The target is the putative Se/S carrier protein-like domain-containing protein from Eubacteriales.

Target sequence: MSSSIYVITFNSTHHAIRFEKILKELNFVITTIPTPREISSSCGLSIKFEEKAFEDIKFNIKKFDIEYYGIFKVTKLNNGKKEILKLS

Starting minibinder sequence: PPLSPDLKRQLHRLMVDWYKKASLEERRDFLEYSLTGFPPDEQDVVRAFHKRAAEIDVEDAAAQ

Predicted starting complex, target first:
């Protein structure tokens, strides 16, 4: 149940750091984490955020014209496998 | 075009801050991943991070 995380991934470290800074300034609850290995983006750091913030995150991506690779829901299954769902 | 010096410093800080809070297995995994998970122009940051990470590992072991 609480085994899912939401991440924004990038192909540029520049965009990752800039969006992290923007979201922090807007008081989003976020954490910078290593990009899940199952996601083939070229930036090794991603932004983890809360599910309830997803619509606001999407709004700010458009508002600030943020380039990103994808937004994913990553669920750790009981059998040790991960389910990767691309949301955007 | 490479990251600015300020952005490289910020990248290094983010990597170190995460590493300090990571479990031993997470640390080992990321050290391996970081060799290929960042573009070539950021490899100077990765090398500096690896040096700092080794210091953190020694400090943590000494504190045990």
């Amino acid at each position: 149940m609480s085994s899912s995380i939401y991440v924004i991934t990038f192909n540029s470290t520049h965009h990752a750091i800039r969006f992290e800074k923007i979201l922090k300034e807007l008081n989003f609850v976020i954490t910078t984490i290593p990009t899940p290995r199952e996601i083939s983006s070229s930036c090794g750091l991603s932004i983890k955020f809360e599910e309830k913030a997803f619509e606001d995150i999407k709004f700010n991506i458009k508002k600030f014209d943020i380039e990103y690779y994808g937004i994913f829901k990553v669920t750790k299954l009981n059998n040790g496998k991960k389910e990767i769902l691309k949301l955007s | 075009p490479p990251l600015s010096p300020d952005l490289k410093r910020q990248l290094h800080r983010l990597m170190v801050d995460w590493y300090k809070k990571a479990s031993l297995e997470e640390r080992r995994d990321f050290l391996e991943y970081s060799l290929t998970g960042f573009p070539p122009d950021e490899q100077d940051v990765v090398r500096a991070f690896h040096k700092r990470a080794a210091e953190i590992d020694v400090e943590d072991a000494a504190a045990q």

Every structure and binding outcome described here comes from computational prediction, not from measurement.

## Candidate 1: positions 7 and 42

With Leu7→Gln and Glu42→Ile, the binder is predicted to bind more weakly than the starting design, which remains the incumbent. In helix 1, Leu7 rests against target His14 and Ile17, whereas glutamine only hydrogen-bonds to His14. In helix 3, Glu42 hydrogen-bonds to target Thr13, which isoleucine merely grazes. That lost bond is a plausible cause, but the two mutations are not tested separately.

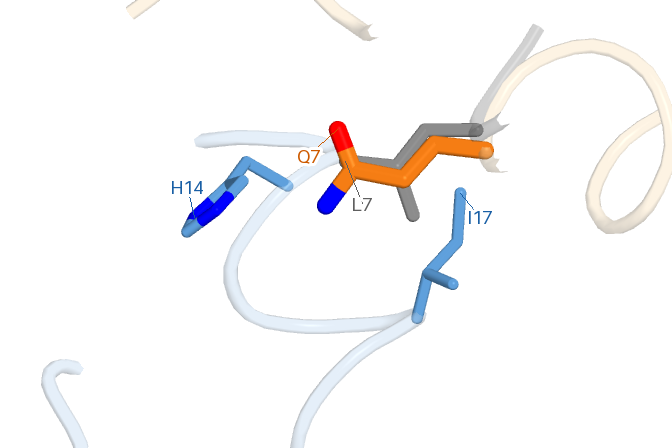
Binder Leu7→Gln, with the old side chain in gray, the new one in orange, and target His14 and Ile17 in blue. Throughout, dashed lines are the polar contacts of just the one model drawn; only those that persist from model to model count as bonds in the text.

## Candidate 2: position 33

Tyr33→Trp is expected to hurt greatly and is discarded. Tyr33, in the binder's helix 2, lies against target Gly44; with tryptophan, the binder cannot be placed reliably. Glycine lets a ring approach the target backbone closely, and the larger indole may not fit there.

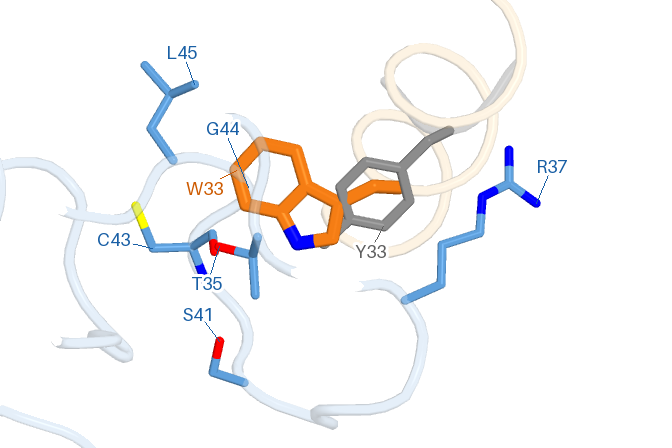
Binder Tyr33→Trp, overlaid on the incumbent's pose, near target Thr35, Arg37 and Gly44.

## Candidate 3: position 40

Pro40→Gly outperforms the starting design in silico, giving a new incumbent. Neither residue at this helix 3 position touches the target consistently, although binder Leu14 gains a contact with target Glu20. The benefit is presumably indirect: freeing the backbone from proline's ring may let the helices settle differently.

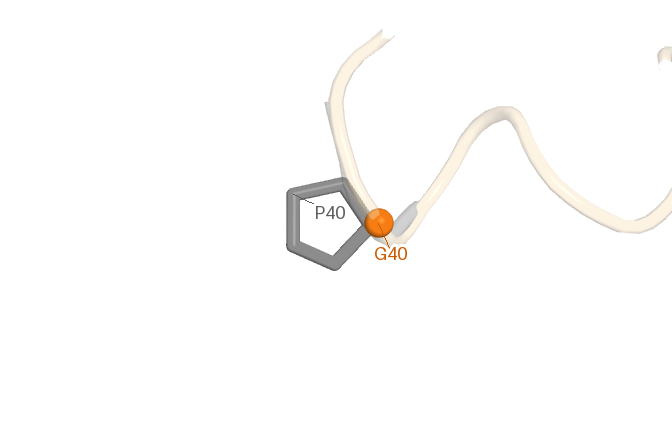
Binder Pro40→Gly, with no target residue near enough to be drawn.

## Candidate 4: positions 3 and 33

Combining Leu3→Tyr with Tyr33→Glu weakens predicted binding sharply, so neither is kept. In the incumbent, loop residue Leu3 meets target Thr13 and His14, while Tyr33 lies against target Arg37 and Gly44. The candidate has no dependable binding geometry. Exchanging an aromatic ring for a carboxylate may remove useful packing, but either mutation could be responsible.

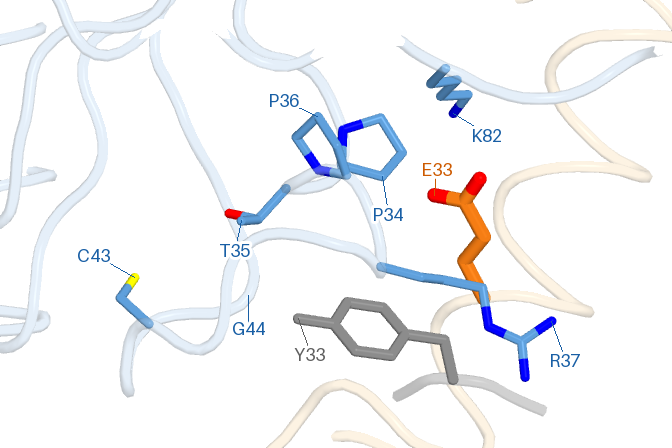
Binder Tyr33→Glu near target Thr35, Arg37 and Gly44.

## Candidate 5: position 38

Phe38→Trp underperforms badly in silico, and the incumbent stands. Phe38 reaches from the binder loop between helices 2 and 3 to target Gly44 and Leu45. Tryptophan leaves the complex poorly defined, suggesting that this nonpolar site depends on the shape of the phenyl ring.

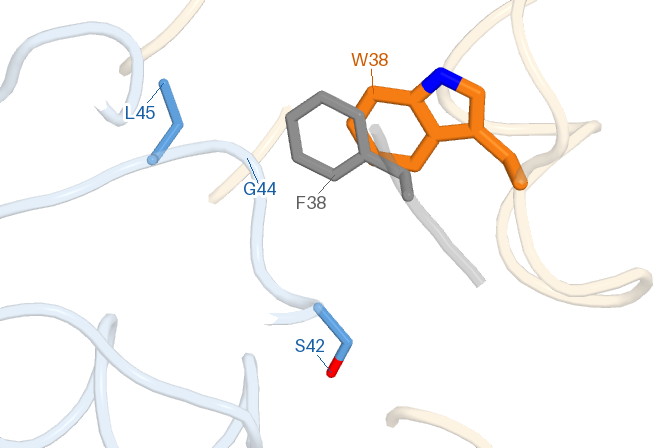
Binder Phe38→Trp, overlaid on the incumbent's pose, beside target Ser42, Gly44 and Leu45.

## Candidate 6: position 39

The Pro39→Ile candidate is predicted to bind far more weakly and is set aside. Binder Pro39 only brushes target Ser42, yet replacing it leaves no reliable docking arrangement. So slight a contact does not explain the loss; proline may instead hold its loop in shape.

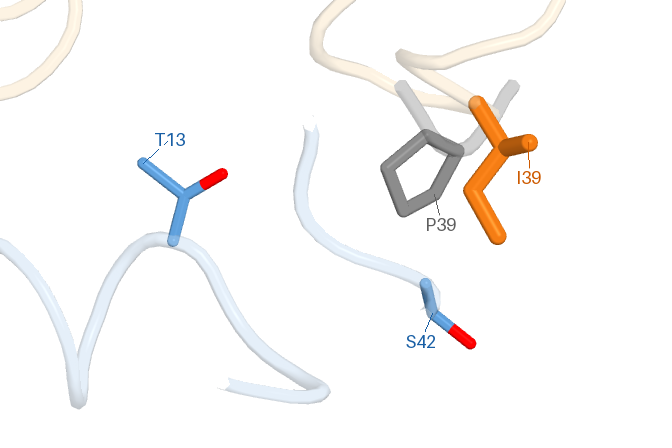
Binder Pro39→Ile near target Thr13 and Ser42.

## Candidate 7: position 29

Asp29→Tyr is expected to hurt severely and is not adopted. From binder helix 2, Asp29 forms both a salt bridge and a backbone hydrogen bond with target Arg37. Tyrosine is bulky and uncharged, and losing this pairing probably explains why the binder's placement becomes uncertain.

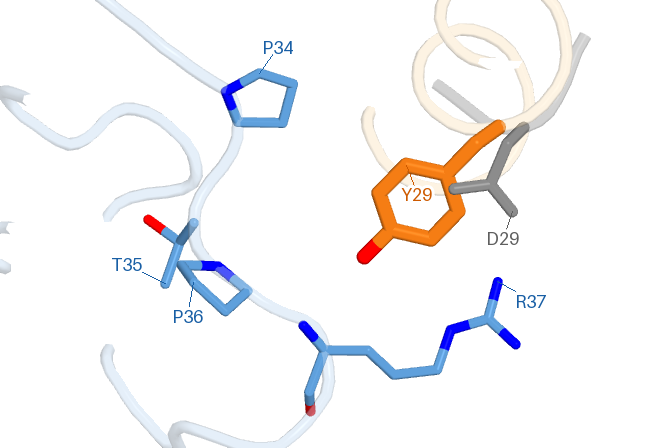
Binder Asp29→Tyr beside target Pro34, Thr35, Pro36 and Arg37.

## Candidate 8: position 15

With Met15→Val, the candidate falls far below the incumbent in silico, so methionine stays. Binder Met15 extends from helix 1 to target Leu45, while the valine version yields no trustworthy complex. Short, β-branched valine may fail to span the gap, and it is also less suited to a helix.

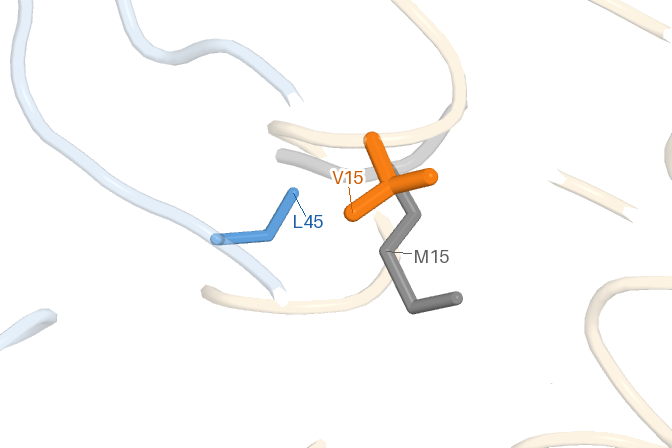
Binder Met15→Val, overlaid on the incumbent's pose, with target Leu45.

## Candidate 9: positions 7 and 10

The candidate carrying Leu7→Glu and Gln10→Glu is predicted to bind more tightly and becomes the incumbent. Binder Glu7 gives up leucine's contact with target Ile17 but stays against target His14 and adds a hydrogen bond to it. Binder Glu10 keeps glutamine's contact with target Ile17 and also reaches target Lys21, despite the like charge of target Glu20 nearby. Acidic side chains plausibly complement the histidine and lysine, although neither mutation can be credited alone.

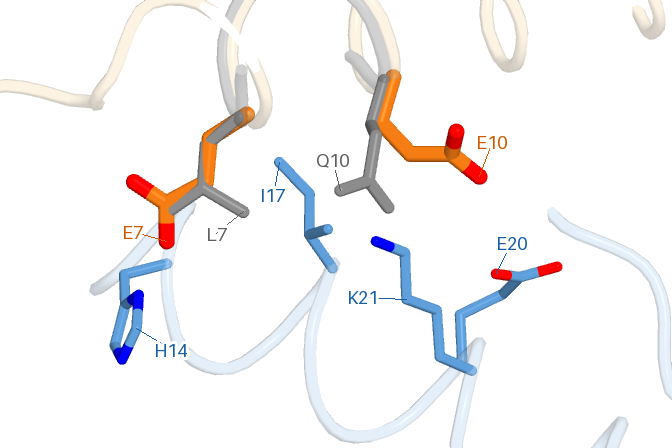
Binder Leu7→Glu and Gln10→Glu with target His14, Ile17, Glu20 and Lys21.

## Candidate 10: position 14

Leu14→Met leaves predicted binding essentially unchanged, and leucine is retained. In helix 1, methionine preserves leucine's contacts with target Glu20 and Thr32 and adds target Ile17 and Leu45. Among other shifts, binder Arg13 gains a salt bridge to target Glu20, while binder Glu32 loses one to target Arg37. Additional contacts need not make a better design.

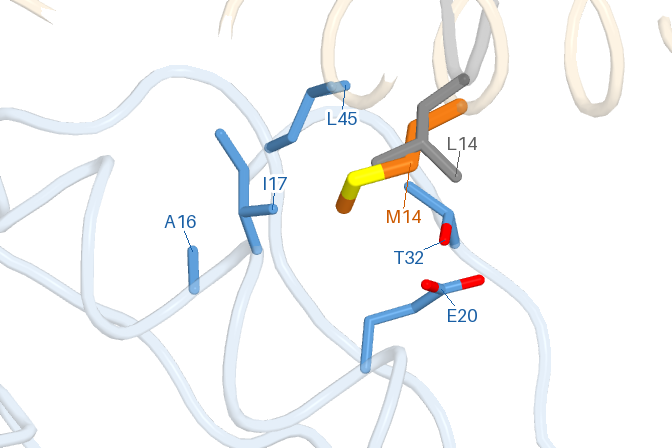
Binder Leu14→Met among target Ile17, Glu20, Thr32 and Leu45.

## Candidate 11: position 37

Gly37→Ala is expected to help greatly and is carried forward. With either residue, this binder loop makes a backbone-to-backbone hydrogen bond with target Gly44, so the contacts do not account for the gain. Alanine restricts backbone motion and may favor the loop conformation that forms this bond.

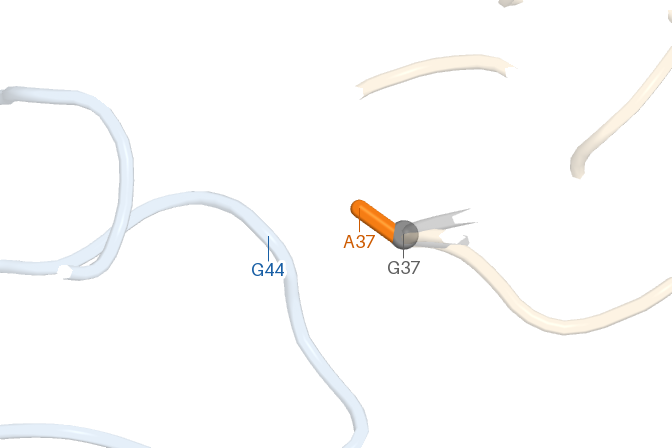
Binder Gly37→Ala beside target Gly44.

## Candidate 12: positions 3 and 39

Together, Leu3→Ala and Pro39→Phe underperform the new incumbent by a wide margin in silico, and both are dropped. Binder Ala3 still touches target Thr13 but no longer reaches target His14, and binder Phe39 lacks even proline's glancing contact with target Ser42. Binder Phe30 also separates from target Leu45. Candidate 6 makes the missing proline a suspect, though shortening Leu3 may contribute.

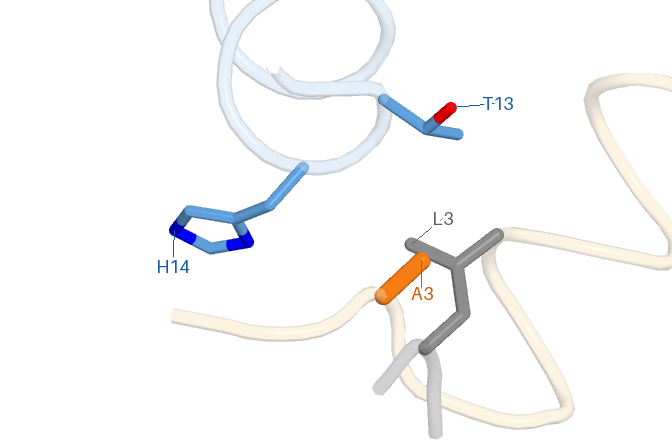
Binder Leu3→Ala with target Thr13 and His14.

## Candidate 13: positions 11 and 42

Pairing Leu11→Phe with Glu42→Ala gives much weaker predicted binding, leaving the incumbent in place. Binder Leu11, in helix 1, touches target Thr13 and Leu45; phenylalanine keeps only the latter. Alanine loses both the hydrogen bond and the packing that binder Glu42 provides at Thr13. Both mutations thus withdraw from the same threonine, a likely cost that cannot be apportioned between them.

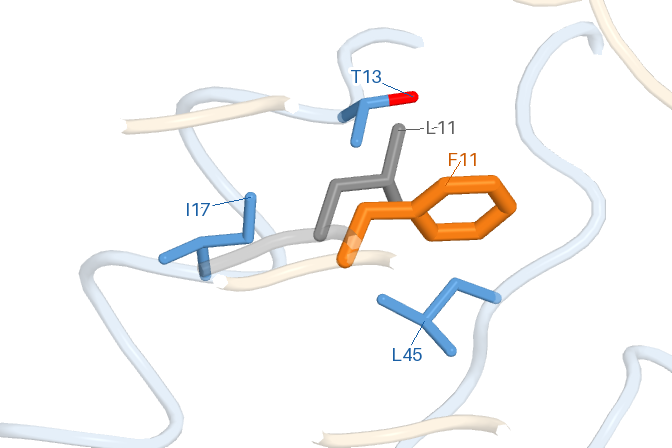
Binder Leu11→Phe near target Thr13, Ile17 and Leu45.

## Candidate 14: position 42

Glu42→Gln performs about as well as the incumbent in silico, so glutamate remains. The amide preserves both the hydrogen bond and the packing with target Thr13. Read alongside candidates 1 and 13, this suggests that hydrogen bonding matters more here than charge.

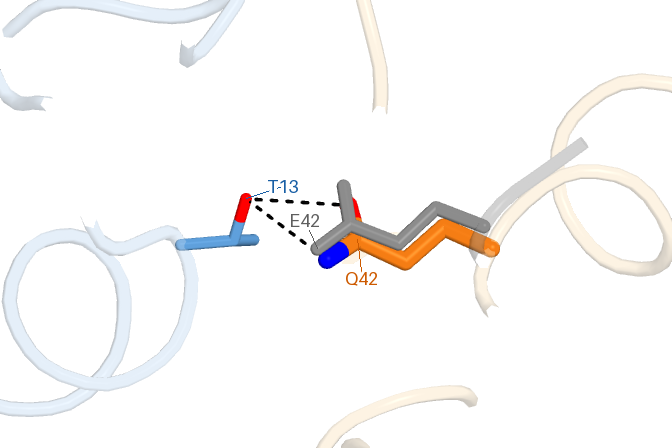
Binder Glu42→Gln beside target Thr13.

## Candidate 15: position 30

Phe30→Tyr is expected to hurt and is not kept. From binder helix 2, Phe30 contacts target Pro34 and Leu45. Tyrosine retains only Pro34, and binder Tyr33 loses its contact with target Gly44. The added hydroxyl probably suits this nonpolar patch poorly and shifts the neighboring ring.

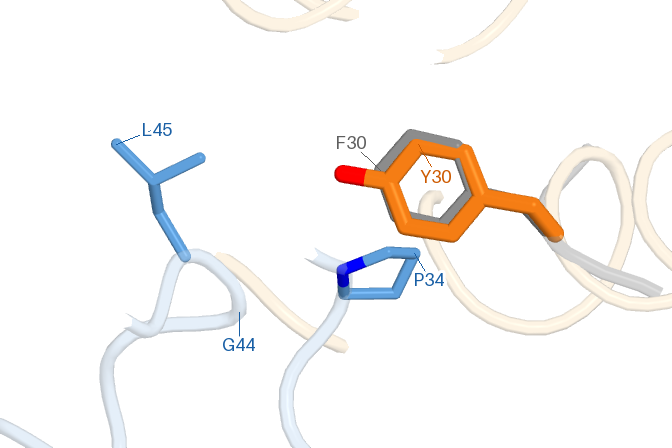
Binder Phe30→Tyr with target Pro34, Gly44 and Leu45.

## Candidate 16: position 38

The Phe38→Ile candidate is predicted to bind much more weakly and is rejected. Where phenylalanine covers target Gly44 and Leu45, isoleucine only skims Gly44. Losses elsewhere include the salt bridge from binder Asp29 to target Arg37 and the hydrogen bond from binder Glu42 to target Thr13. With tryptophan also disfavored, hydrophobicity alone appears insufficient here.

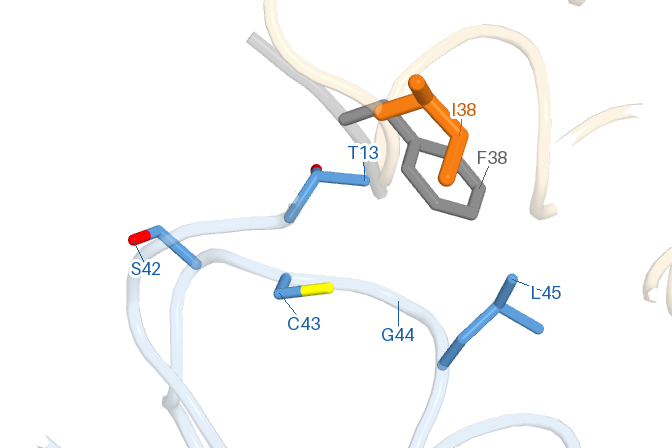
Binder Phe38→Ile near target Thr13, Gly44 and Leu45.

## The resulting design

Candidate 11 is the best design overall. It carries Leu7→Glu, Gln10→Glu, Gly37→Ala and Pro40→Gly, far outperforms the starting design in silico, and has a confidently predicted interface.

Final sequence: PPLSPDEKRELHRLMVDWYKKASLEERRDFLEYSLTAFPGDEQDVVRAFHKRAAEIDVEDAAAQ

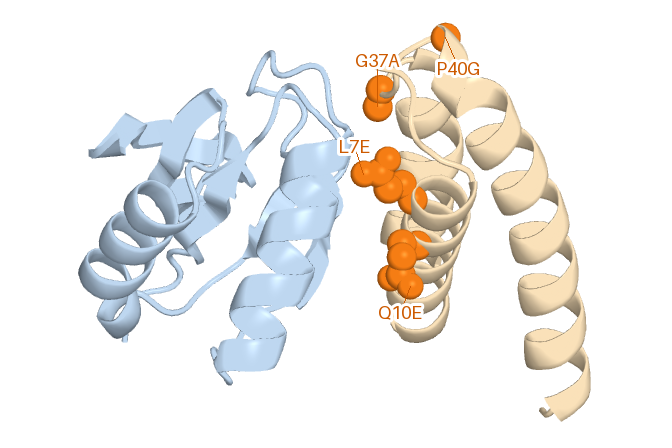
The final complex, with the target in pale blue, the binder in pale orange, and side chains that differ from the start as orange spheres.

## What the target wants from a binder

The predictions favor a closely fitted, largely nonpolar center. Binder Leu11, Phe30 and Phe38 gather around target Leu45, binder Tyr33 and Phe38 cover target Gly44, and position 15 prefers methionine to valine. Binder Trp18, never varied, lies against target Ile33 and Pro34, while binder Leu3 meets target Thr13 and His14. Position 14 accepts leucine or methionine.

Around this center, they favor polar partners: binder Asp29 and the untested Glu32 for target Arg37, the binder pair Glu7 and Glu10 for target His14 and Lys21, and glutamate or glutamine at position 42 for target Thr13. In and beside the binder loop, Ala37, Pro39 and Gly40 are preferred, probably for their effects on the backbone.

The predictions argue against enlarging binder Tyr33, reshaping Phe38, adding a hydroxyl to Phe30, exchanging Asp29 for a bulky neutral residue or replacing Pro39. Less directly, the paired mutations also caution against giving up the hydrogen bond to target Thr13.